Researcher: The target is a DUF370 domain-containing protein from Bacillaceae, possibly just one domain of it: MYLHIGEDILVKTDEVIAILDKQILQSSFIMREFLDRKKEMTVNLAKGSIKSIVVTNKHIYYSPLASVTLKKRSQQKTILINGS

The starting binder is a nanobody, numbered sequentially rather than by an antibody scheme: QVQLVESGGGSVQAGGSLRLSCAASGQTLSRYSVGWFRQAPGKEREGVAALEAQLDYTYYADSVKGRFTVSLDNAKNTVYLQMNSLKPEDTALYYCAAVNRITPSPLRPSQYDYWGQGTQVTVSA

How does it sit?

Modeller: It spans a helical stretch of the target and the neighbouring strands and loop. R31 in CDR1 and Q54 in CDR2 hydrogen-bond to the target's N44–I50 segment, while L55 rests against target K22, L25 and I50. Binder E52 and Y59 engage target R32. In CDR3, I102 meets target Y62, and P104 lies along the helix. All structures and binding outcomes here are computed from modelled interfaces, not measured.

Researcher: Does the first trial, L55→M/R101→G, leave the target bound more firmly?

Modeller: No, far less firmly, by prediction. Previously, L55 nestled against target L25 and I50, and R101 formed a salt bridge with target D36. The variant has no reliable placement, so I can't apportion blame. The starting design remains the running best.

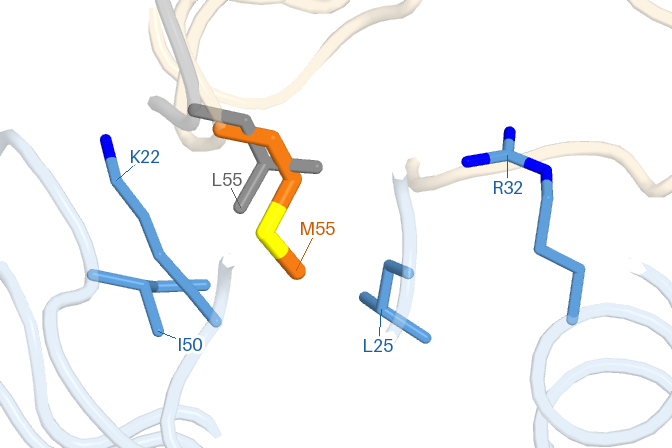
L55→M beside target K22, L25, R32 and I50, with the old side chain gray, the new one orange and target residues blue. Each close-up shows one of several predicted models, with close polar atoms joined by dashes; the discussion ignores those that don't recur across predictions.

Researcher: If the running best acquires Y57→T/Y59→M/P104→V, which way does binding move?

Modeller: Probably nowhere; the prediction stays about flat. T57 keeps contact with target Q26 but loses the bond to K22's backbone. M59 gives up the hydrogen bond to target R32, and V104 retains only target E33 and D36. Those lost contacts seem dispensable here, but nothing is carried forward.

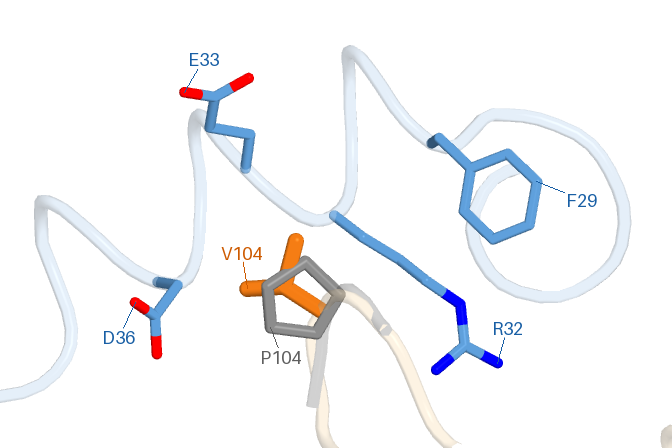
P104→V beside target F29, R32, E33 and D36.

Researcher: Is the E52→Q/P106→N variant going to bind worse?

Modeller: No, it is predicted to bind far better and becomes the running best. Q52 surrenders a salt bridge with target R32. However, N106 in CDR3 hydrogen-bonds to that arginine, which proline only grazed, and binder Y57 now leans on it too. Asparagine's amide may suit R32 well, though the mutations aren't separated.

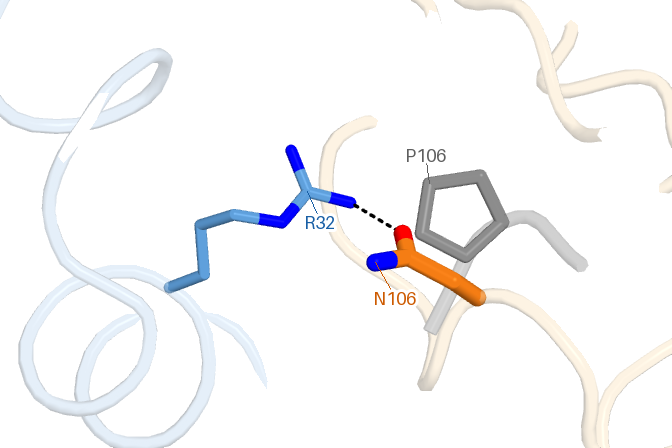
P106→N beside target R32.

Researcher: Quick check on R31→S/Y57→K: gain, loss or wash?

Modeller: A large predicted loss, with no dependable binding arrangement. R31 bonded to the backbone of target A46, and Y57 lay against target Q26 and R32. Serine may be too short for that reach, while lysine would bring positive charge near the target's arginine.

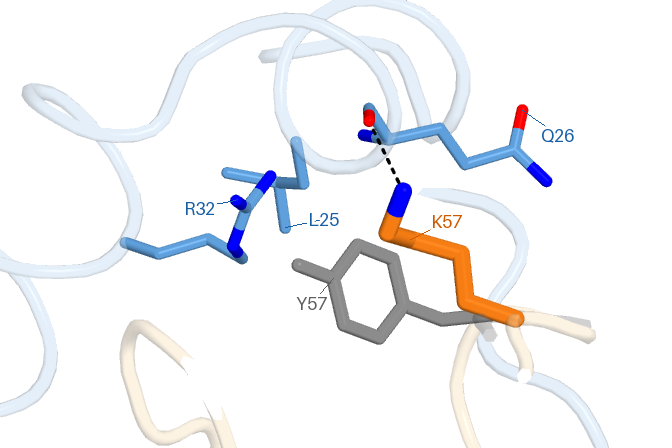
Y57→K beside target L25, Q26 and R32.

Researcher: Give me a call on I102→L/T103→G/Q111→G: keep, cut or indifferent?

Modeller: Cut; modelled binding worsens sharply. L102 retains target I50 and Y62 and adds N44, and Q111 was only brushing the target. The conspicuous change is at 103, where threonine touched target L25 and bonded to the backbone of R32 and D36. Glycine loses all that and may loosen CDR3.

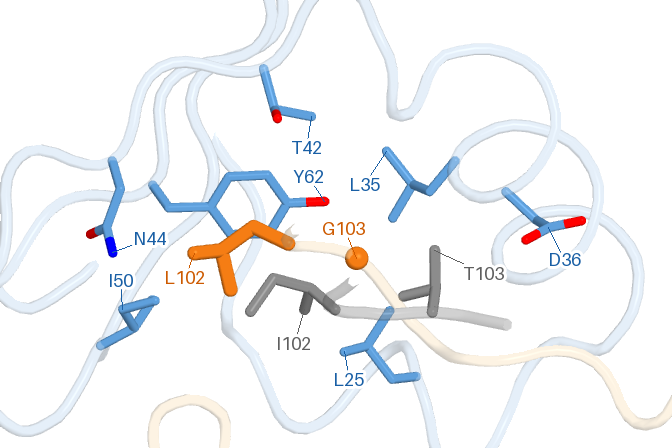
I102→L and T103→G beside target L25, L35, D36, T42, N44, I50 and Y62.

Researcher: I'm curious whether L55→V/T103→G/P104→F holds the target more firmly than the running best.

Modeller: No, less firmly, as computed. V55 still reaches target L25 and I50 but loses a backbone bond to Q26. G103 manages only a backbone bond with target D36, and F104 skims the helix where proline's backbone bonded to target R32. Replacing threonine and rigid proline together may unsettle the loop.

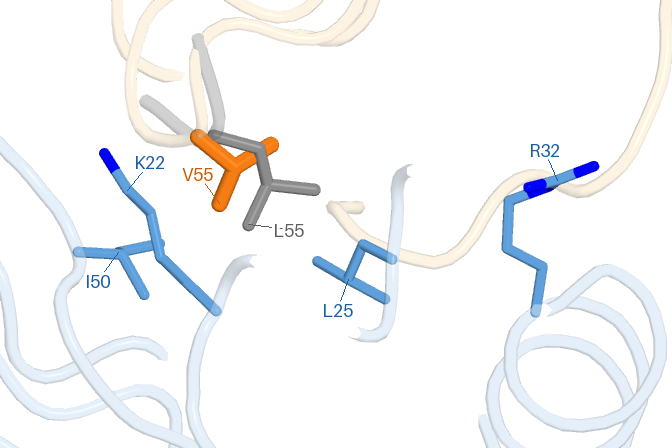
L55→V beside target K22, L25, R32 and I50.

Researcher: Suppose we add Y32→L/D56→E/I102→V. Which direction does binding go?

Modeller: Upward, the prediction says, making this the running best. E56 in CDR2 forms a salt bridge with target K22, whereas the shorter aspartate had a backbone bond to Q26. V102 adds target N44 to I50 and Y62, and binder position 32 has no lasting contact either way. Glutamate's extra reach plausibly helps, although R101 loses its bridge to target D36.

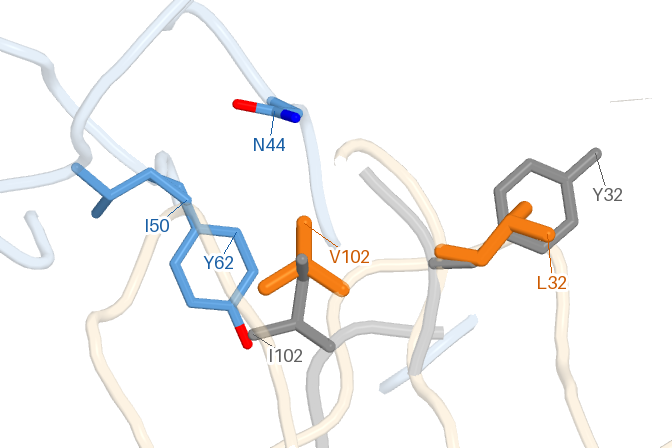
I102→V and Y32→L, with target N44, I50 and Y62.

Researcher: Will T58→Y/R108→K bind worse?

Modeller: No, better in the model, so both mutations join the running best. K108 preserves arginine's salt bridges with target E33 and D36, and Y58 merely brushes target Q26, where threonine's backbone made a hydrogen bond. The mutated residues' contacts don't explain the gain, but R101's new salt bridge with target E40 may contribute.

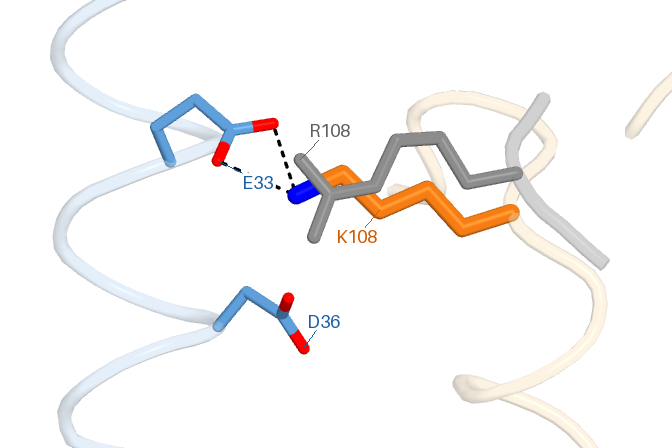
R108→K beside target E33 and D36.

Researcher: And L55→N/N106→S: gain, loss or wash?

Modeller: A heavy predicted loss, and the binder finds no convincing position. L55 sat against target L25, I50 and Y62, a hydrophobic patch unlikely to welcome asparagine. N106 touched target F29 and hydrogen-bonded to R32 and E33, a span serine may be too short to cover.

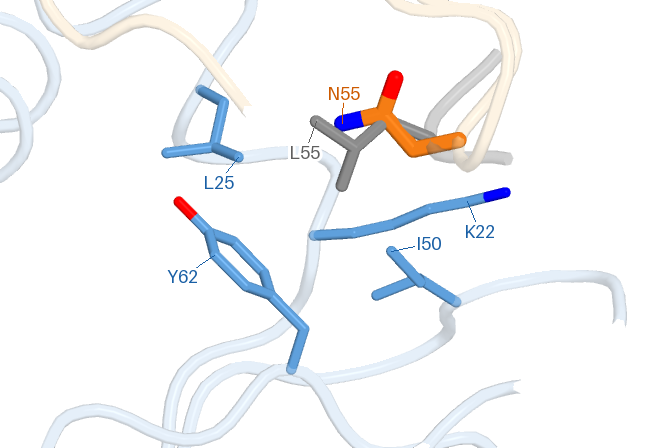
L55→N, laid onto the earlier design's pose, beside target K22, L25, I50 and Y62.

Researcher: Keep, cut or indifferent on Q54→F/L55→V/V102→L?

Modeller: Cut; binding is expected to fall steeply, and the placement is uncertain. Q54 hydrogen-bonded to target N44 and the backbone of A46 and G48, which phenylalanine's side chain cannot do. The other mutations reshape the residues sharing target I50 and Y62, so they could also matter.

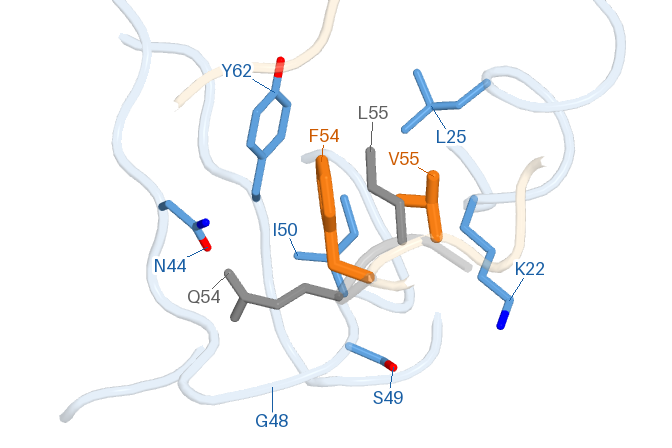
Q54→F and L55→V beside target K22, L25, N44, G48, S49, I50 and Y62.

Researcher: Would Y57→F/N106→V give a firmer grip?

Modeller: No, a much weaker one is predicted. Both mutations remove hydrogen-bonding groups, and both residues lose target R32. F57 shifts toward target K22 and Q23, V106 has no stable contact, and the salt bridges from binder E56 and R101 disappear. This suggests that polar partners around R32 help position the whole binder.

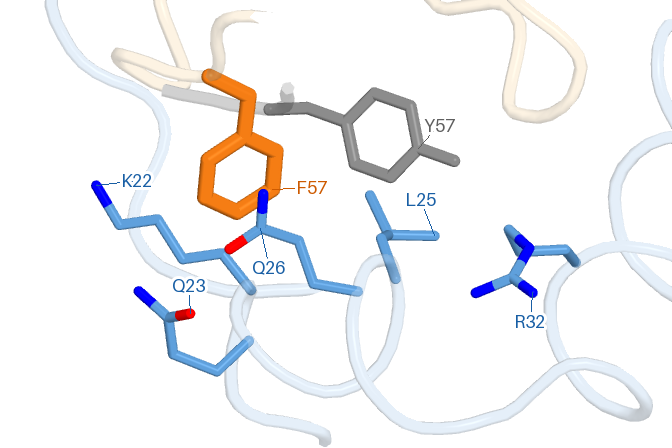
Y57→F beside target K22, Q23, L25, Q26 and R32.

Researcher: With N106→H/Q111→G, where would binding move?

Modeller: Far downward, going by the prediction. H106 only grazes target R32, losing asparagine's bonds to it and E33. G111 loses the hydrogen bond that Q111 makes to target D36 in the running best. Binder S105 picks up D36, apparently without compensating. Polarity alone may not suffice at 106.

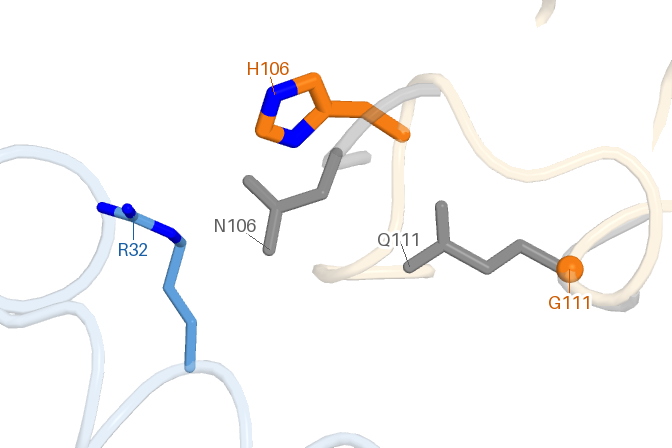
N106→H and Q111→G beside target R32, with the old binder laid onto the new pose.

Researcher: Is Y58→T/Q111→A going to bind worse?

Modeller: Yes, much worse, as modelled. Neither new residue holds a target contact. Y58 had little to lose, but alanine cannot replace Q111's bond to target D36. The unchanged N106 also lets go of target F29, R32 and E33, suggesting that the effect spreads through CDR3.

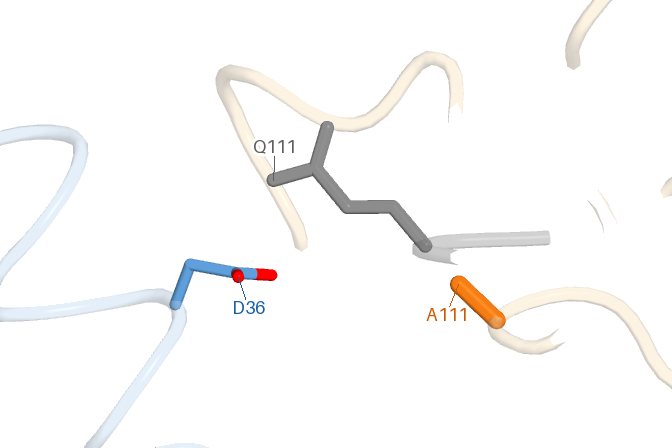
Q111→A beside target D36.

Researcher: What about Y58→T/V102→I: gain, loss or wash?

Modeller: A large computed loss. T58 again makes no lasting contact. I102 keeps target Y62 but loses N44 and I50, while binder Y57 loses its bond to target R32. Valine may fit this arrangement better. Since both threonine reversions fare badly, Y58 might also matter indirectly, though neither isolates it.

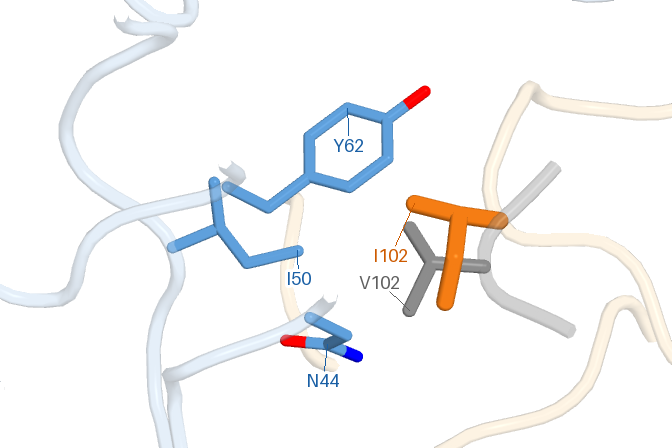
V102→I beside target N44, I50 and Y62.

Researcher: Your call on Q54→K/V102→Y/K108→Y?

Modeller: Cut; predicted binding drops sharply, without a trustworthy arrangement. Lysine cannot both donate and accept hydrogen bonds as Q54 can beside target N44. Tyrosine may crowd valine's place against target I50 and Y62, and at 108 it removes the charge that paired with target E33 and D36.

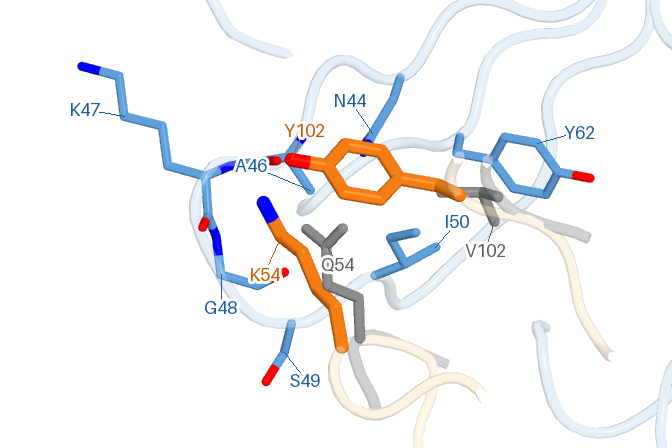
Q54→K and V102→Y, laid onto the earlier design's pose, beside target N44, A46, K47, G48, S49, I50 and Y62.

Researcher: Does R31→G/P104→S leave the target more firmly bound?

Modeller: No, far less firmly by prediction, with no clear docking position. R31 bonded to the backbone of target A46 and K47, and P104 rested on target L25, R32 and L35. Glycine has no side chain to reach that loop, and serine lacks proline's nonpolar ring.

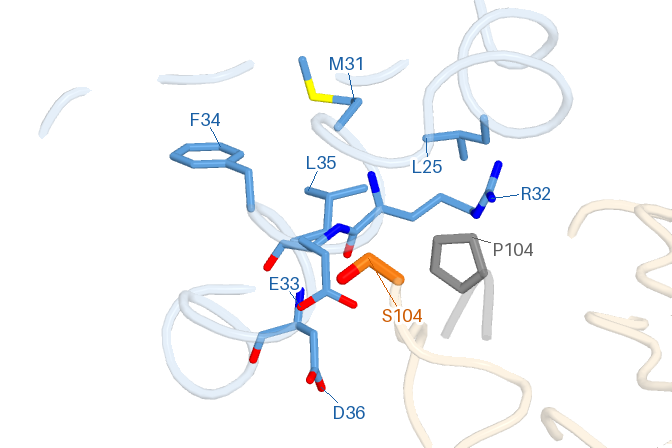
P104→S, laid onto the earlier design's pose, beside target L25, M31, R32, E33, F34, L35 and D36.

Researcher: Which design is best overall?

Modeller: The one carrying Y32→L/E52→Q/D56→E/T58→Y/I102→V/P106→N/R108→K. It has a confidently modelled interface and is predicted to bind far better than the start: QVQLVESGGGSVQAGGSLRLSCAASGQTLSRLSVGWFRQAPGKEREGVAALQAQLEYYYYADSVKGRFTVSLDNAKNTVYLQMNSLKPEDTALYYCAAVNRVTPSNLKPSQYDYWGQGTQVTVSA

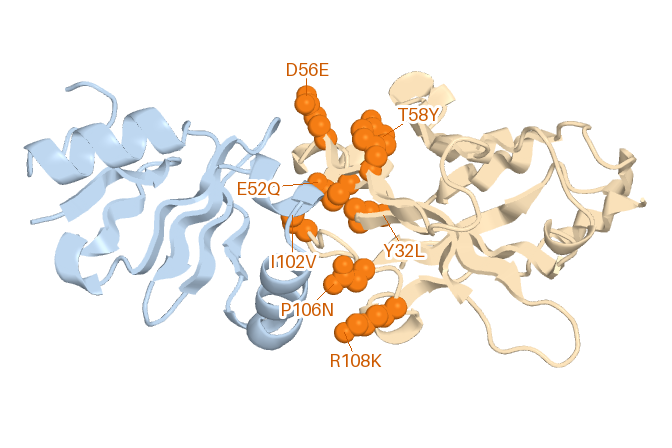
The whole final complex, with the target pale blue, the binder pale orange and side chains that differ from the start as orange spheres.

Researcher: So what does this target want?

Modeller: The predictions favor hydrogen-bonding partners around target R32, supplied by N106 and Y57, and at the target's N44–I50 segment, supplied by Q54 and the long R31. They favor modestly sized nonpolar residues, L55, V102 and P104, across target L25, L35, I50 and Y62. Charges are best matched: E56 with target K22, R101 with target E40, and K108 with target E33 and D36, with Q111 also bonding to D36.

They disfavor glycine at binder positions 31, 101, 103 and 111, replacing Q54 or N106, and polar residues on the hydrophobic patch. Y58 is worth retaining despite its faint contact. Because every trial combines mutations, these preferences for individual positions remain inferences.